Client: The target is a periplasmic heavy metal sensor from Acetobacter.

Target sequence: MSRSSFLIAAMTVGALAVGQAHAQPPMGPHGCGHGGLPFLEGVNLTAKQKDSVKKIFKEGHEDMKALHKQEHDLHDQFEAIMLTPGKVDQAKLDALVTEQNALDAKENAAREATAVKVHDILTAEQISAAKDRHDRIRALQDQIHAIEHADSKGDE

Starting minibinder sequence: GRAKVDEILRLARIILRLLGVPDRDYDYHSSQITGALGDPELLKSRLDDLAIFASKSFFYAAFGLSDPTYDAAEDALDRLVDLVDQV

Here is the predicted structure of the unmutated complex.
């Protein structure tokens, strides 16, 4: 099972991502807290834009519901294999892992499509303002990090 | 009226706790909404902000929930958005 360790970890990572306080970061190292939608932080949306964003997320939830049920069905099949006495049916487990990877790709595409729809309702001015805000916050975070690094070095 | 706002806030707390979102984010939105109770246009704007935040949180955090928890959060979210749209 060692060559499949990454894919088994990918299945457990999906479950572990639920347990984190972050509403958003994809499982990358960013940890920026924007949930993949940094252009919404501090942006003043018009009432019309807010209605559009609510609709976009509602449609996205409907699309994700079918994928969630398929994810749960794959998880149930994995459990059934692992609860069967005797040696693991490796060929069947490998097929489930392949299906899980395909499902993960669909989930990521759905999240990306929703993020693009939300981005595209904003004006160029709104996106530019969000970028300026993001860059200034990033620069302040870098300064805080540098101070904390210097303090840690001083203590050791 | 006020009863509808109270129900919206109740649903939001349920949704955000099911999703593991920190209470401080609920507290921020609740504060903005209570501060807007005397201004109908501002109140609608703040309720819309809460609906968007809850929807975003669900969209990115709900996938790893068990089926009963996912269904509970989704049902609460649908009801919350419907109530906000009625304001």
């Amino acid at each position: 099972m060692s060559r499949s360790s990454f894919l088994i970890a990918a299945m457990t990572v999906g479950a572990l991502a639920v347990g984190q306080a972050h509403a958003q970061p994809p499982m990358g190292p960013h940890g920026c807290g924007h949930g993949g939608l940094p252009f919404l932080e501090g942006v003043n949306l018009t009432a019309k834009q807010k209605d559009s964003v609510k609709k976009i997320f509602k449609e996205g939830h409907e699309d994700m519901k079918a994928l969630h049920k398929q994810e749960h069905d794959l998880h149930d099949q994995f459990e059934a294999i692992m609860l069967t006495p005797g040696k693991v049916d490796q060929a069947k487990l490998d097929a489930l892992v392949t299906e899980q990877n395909a499902l993960d790709a669909k989930e990521n595409a759905a999240r990306e499509a929703t993020a693009v729809k939300v981005h595209d309702i904003l004006t160029a001015e709104q996106i530019s303002a969000a970028k300026d805000r993001h860059d200034r916050i990033r620069a302040l975070q870098d300064q805080i990090h540098a101070i904390e690094h210097a303090d840690s070095k001083g203590d050791e | 009226g006020r009863a509808k706002v109270d129900e919206i806030l109740r649903l939001a707390r349920i949704i955000l706790r099911l999703l593991g979102v920190p209470d401080r984010d609920y507290d921020y939105h609740s504060s903005q909404i209570t501060g807007a109770l005397g201004d109908p246009e501002l109140l609608k704007s703040r309720l819309d902000d809460l609906a968007i935040f809850a929807s975003k949180s669900f969209f990115y955090a709900a996938f790893g929930l068990s089926d009963p928890t996912y269904d509970a959060a989704e049902d609460a979210l649908d009801r919350l958005v419907d109530l906000v749209d009625q304001v």

Consultant: Every structure and outcome here is a prediction, with no experimental measurement behind it.

Client: Is the binder mutant with serine 45 to glutamate, serine 55 to valine and phenylalanine 58 to glutamine expected to keep, gain or lose binding?

Consultant: Likely to lose a great deal. The binder sits differently: Val55 still meets target Phe57, but position 45 loses its hydrogen bonding to target Lys50, and position 58 leaves target His61. Either loss could contribute.

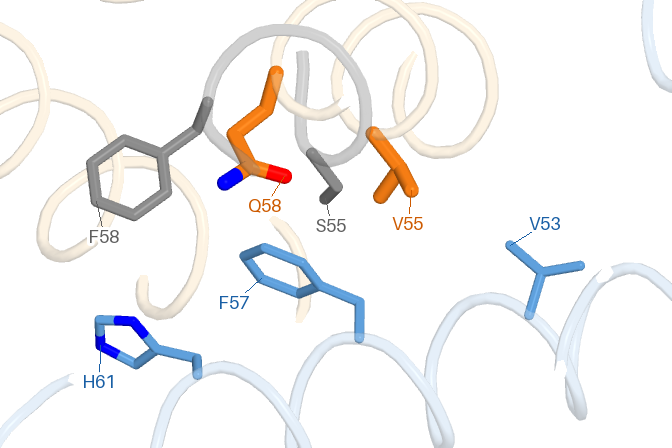
Serine 55 to valine and phenylalanine 58 to glutamine, with old side chains gray, new ones orange, and target Val53, Phe57 and His61 blue. These views use one predicted model apiece and draw its polar contacts as dashes; the discussion ignores those that don't recur across predictions.

Client: In which direction do serine 45 to aspartate, isoleucine 52 to glutamate and aspartate 67 to histidine push binding?

Consultant: Sharply downward in the prediction, with no reliable placement of the binder. Its Ile52 normally rests against target Lys50 and Val53, so burying a charge there is a plausible cause, though untested alone.

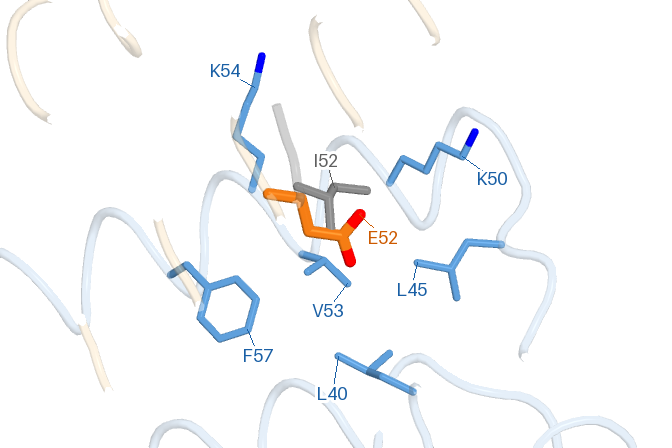
Isoleucine 52 to glutamate, near target Lys50, Val53, Lys54 and Phe57.

Client: Categorise phenylalanine 63 to leucine: affinity-enhancing, affinity-reducing or affinity-neutral.

Consultant: Predicted affinity-enhancing, so this becomes the parent sequence. Phe63 lies against target Met64, Leu67, His68, Glu71 and Glu107, whereas Leu63 meets target Arg111 as the binder shifts. Several hydrogen bonds to target His68 disappear, so the contacts do not readily explain the gain.

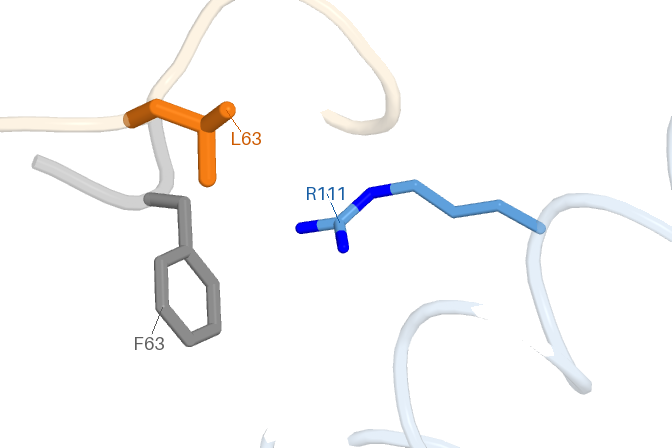
Phenylalanine 63 to leucine beside target Arg111, with the old binder overlaid on the new pose.

Client: Do alanine 62 to glutamate, leucine 63 to methionine and aspartate 71 to threonine make it bind better?

Consultant: Yes, predicted binding goes up, and all three substitutions enter the parent sequence. Where alanine makes no lasting contact, Glu62 reaches target Met64 and forms a salt bridge with Arg111. Met63 keeps target Arg111 and adds Glu107, while Thr71 gives up only a glancing touch of target His72. The charge pair and added packing may both help.

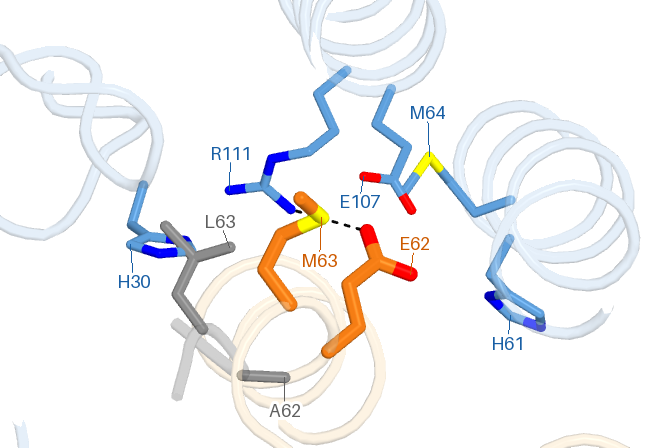
Leucine 63 to methionine and alanine 62 to glutamate, near target Met64, Glu107 and Arg111.

Client: How does methionine 63 to glutamine compare with the parent sequence?

Consultant: Its modelled affinity falls short. Methionine's packing against target Glu107 and Arg111 is gone, and Gln63 only brushes target Arg3. In this setting, the polar amide apparently finds no partner to compensate.

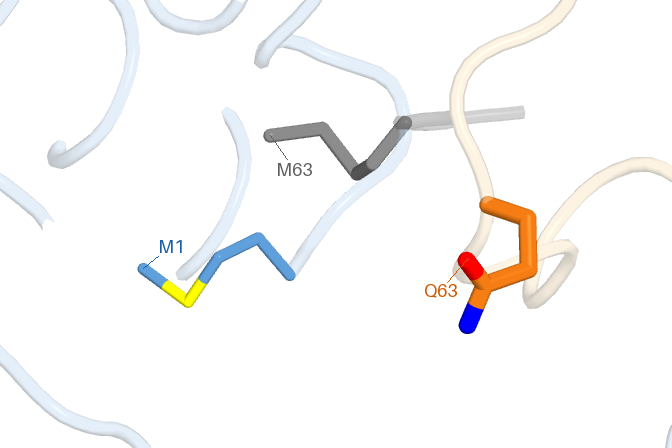
Methionine 63 to glutamine near target Met1, with the old binder overlaid on the new pose.

Client: With serine 45 to lysine, glutamate 62 to tyrosine and leucine 65 to glycine, is binding kept, gained or lost?

Consultant: A large loss is expected. Lys45 stops engaging target Lys50, a like charge. Tyr62 hydrogen-bonds to target Glu107 but cannot keep the salt bridge with Arg111, and binder Met63 loses its packing. These losses seem to outweigh new backbone hydrogen bonds from Gly65 to target Glu71 and His72.

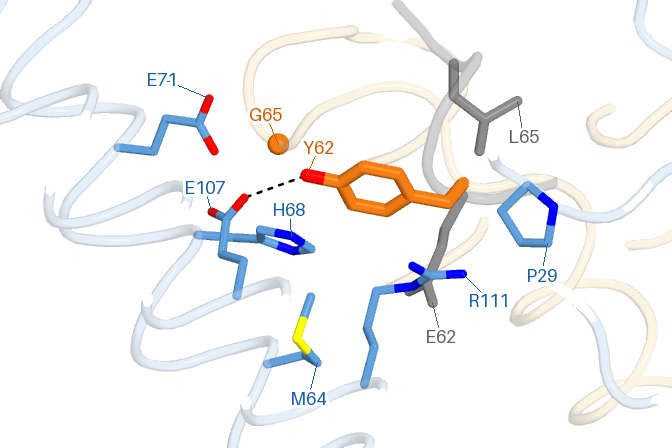
Glutamate 62 to tyrosine and leucine 65 to glycine near target Glu71, Glu107 and Arg111, with the old binder overlaid on the new pose.

Client: Which way does lysine 56 to glutamate push binding?

Consultant: Nowhere much, by prediction, so the parent sequence stands. Both side chains lie against target Phe57. Glutamate trades a salt bridge with target Glu41 for contact with Gly36 and a hydrogen bond to the Leu37 backbone, apparently an even exchange.

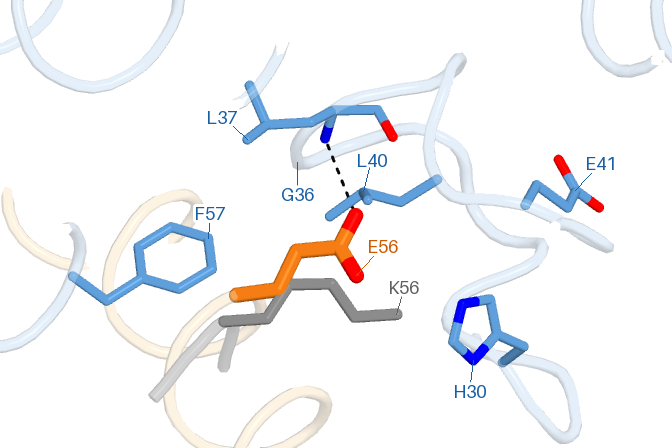
Lysine 56 to glutamate, near target Gly36, Leu37, Glu41 and Phe57.

Client: How would you categorise aspartate 48 to asparagine, phenylalanine 59 to valine and tyrosine 60 to asparagine?

Consultant: Strongly affinity-reducing, as computed. Asn48 holds target Lys54 by a hydrogen bond instead of a salt bridge. Val59 retains target Leu37 and Phe57 but no longer reaches Arg111 or Thr114. Asn60 loses tyrosine's hydrogen bonds to the target backbone at Gly35 and Leu37. Shrinking both aromatics probably leaves this surface poorly covered.

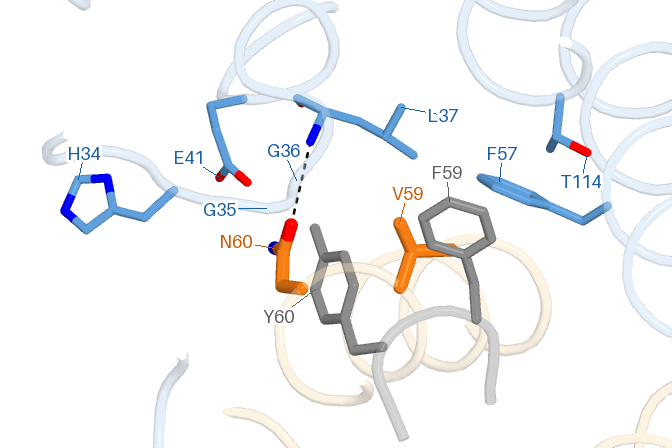
Tyrosine 60 to asparagine and phenylalanine 59 to valine, near target Gly35, Leu37, Phe57 and Thr114.

Client: Does leucine 77 to serine improve binding?

Consultant: No, it is predicted to bind far worse. Leucine presses against target His61, which serine hardly reaches. The binder shifts, and its Glu62 loses the salt bridge to target Arg111, suggesting that this hydrophobic contact steadies the wider interface.

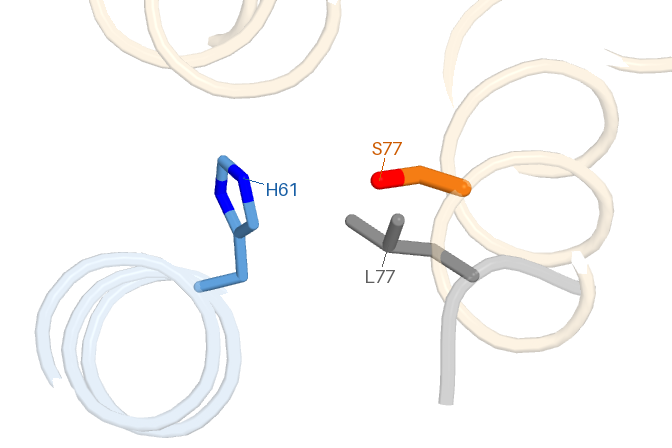
Leucine 77 to serine, beside target His61.

Client: How does serine 45 to glutamate alone compare with the parent sequence?

Consultant: It matches closely in predicted affinity and is not carried forward. A salt bridge replaces hydrogen bonding to target Lys50. This hints that the first mutant suffers from its other substitutions, although the background differs.

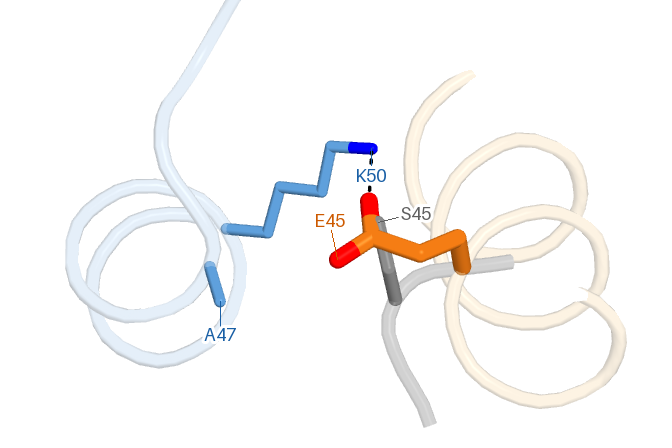
Serine 45 to glutamate, near target Ala47 and Lys50.

Client: Should methionine 63 to tyrosine, aspartate 67 to glycine and aspartate 85 to asparagine keep, gain or lose binding?

Consultant: They are expected to lose heavily. Tyr63 merely grazes target Glu107 and Arg111, Gly67 gives up a hydrogen bond to target His68 and packing against His72, and Asn85 turns a salt bridge with target Lys54 into a hydrogen bond. Their individual costs cannot be separated.

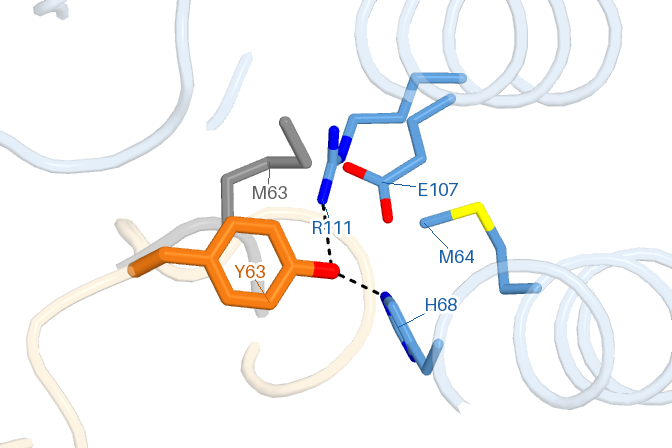
Methionine 63 to tyrosine near target His68, Glu107 and Arg111, with the old binder overlaid on the new pose.

Client: In which direction does tyrosine 70 to serine push binding?

Consultant: Downward, in the prediction. Tyrosine lies along target Lys65 and His68 and hydrogen-bonds to the Lys65 backbone. Serine keeps none of this, presumably being too short.

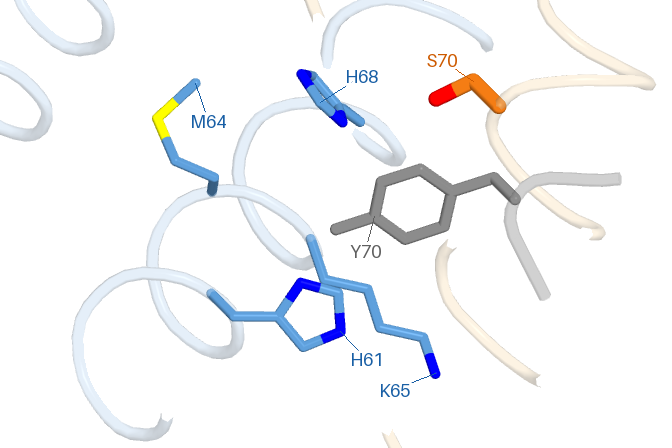
Tyrosine 70 to serine, near target Lys65 and His68.

Client: Categorise phenylalanine 58 to leucine, tyrosine 60 to arginine and glutamate 74 to aspartate.

Consultant: Predicted affinity-neutral, leaving the parent sequence unchanged. Leu58 still meets target His61, and Asp74 preserves the salt bridge to target Lys65. Arg60 touches target Gly35 but loses tyrosine's hydrogen bonds to that loop. New backbone hydrogen bonds elsewhere, to target His61 and His68, may compensate.

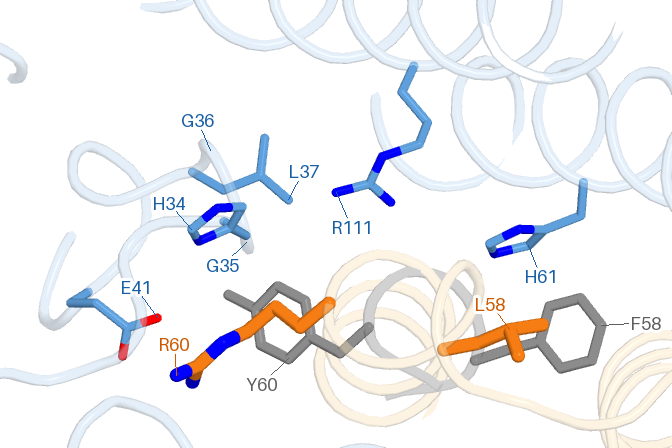
Tyrosine 60 to arginine and phenylalanine 58 to leucine, near target Gly35, Leu37 and His61.

Client: Do methionine 63 to glutamine, aspartate 67 to phenylalanine and glutamate 74 to serine improve binding?

Consultant: Yes, modelled binding goes up, and this becomes the parent sequence. Gln63 gives up packing against target Glu107 but now hydrogen-bonds to Asn108 and Arg111, and pairs backbone to backbone with target Arg3. Phe67 exchanges a hydrogen bond to target His68 for broad packing across His68, Glu71, His72 and His75. Ser74 hydrogen-bonds to target His61, while binder Asp78 takes over the salt bridge to target Lys65. Since Gln63 alone is unfavorable, its companions probably reposition it or outweigh its cost.

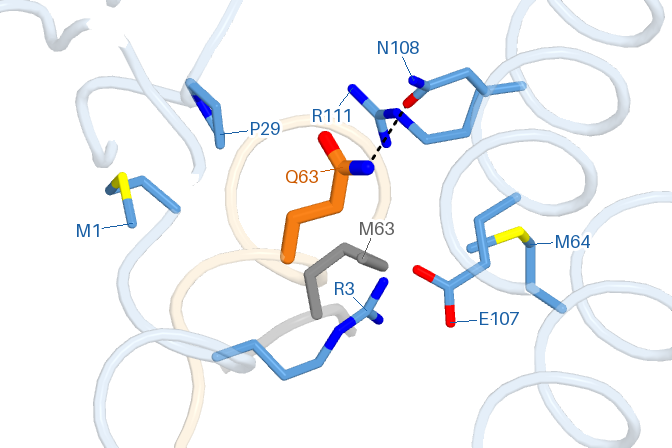
Methionine 63 to glutamine, near target Arg3, Asn108 and Arg111.

Client: How does phenylalanine 58 to glutamine compare with this parent sequence?

Consultant: It falls short in predicted affinity. Glutamine still contacts target His61, but the binder shifts, separating its Phe59 from target Leu37 and its Tyr60 from target His34. A hydrophobic side chain at 58 may seat the helix better.

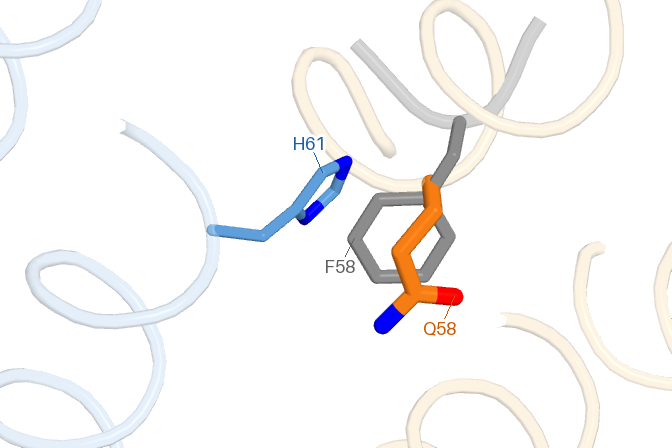
Phenylalanine 58 to glutamine, beside target His61.

Client: Which design is best overall?

Consultant: The one carrying Glu62, Gln63, Phe67, Thr71 and Ser74. It ranks far above the start, with a confidently predicted interface.

Final sequence: GRAKVDEILRLARIILRLLGVPDRDYDYHSSQITGALGDPELLKSRLDDLAIFASKSFFYAEQGLSFPTYTAASDALDRLVDLVDQV

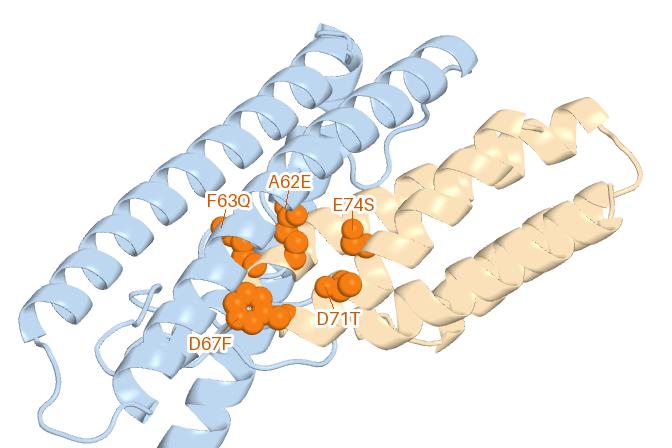
The final complex, with the target pale blue, the binder pale orange and side chains that differ from the start as orange spheres.

Client: What does this target want from a binder?

Consultant: The predictions favor hydrophobic side chains at binder positions 58 and 77 against target His61, and tyrosine at 70 against target His68. Single substitutions support each of these. Combined substitutions suggest, less directly, keeping Ile52 against target Val53, Phe59 against target Leu37 and Phe57, a large residue at 60 along the target's Gly35 loop, and Phe67 across the target's histidine patch.

Around that packing, they favor acidic binder residues facing positive charges: Asp48 and Asp85 toward target Lys54, and Glu62 toward target Arg111. Binder position 63 depends on context, with methionine preferred to glutamine until Phe67 and Ser74 accompany the change. Positions 45 and 56 each tolerate glutamate. Above all, the predictions argue against putting small or polar side chains in place of the binder's Phe58, Tyr70 and Leu77.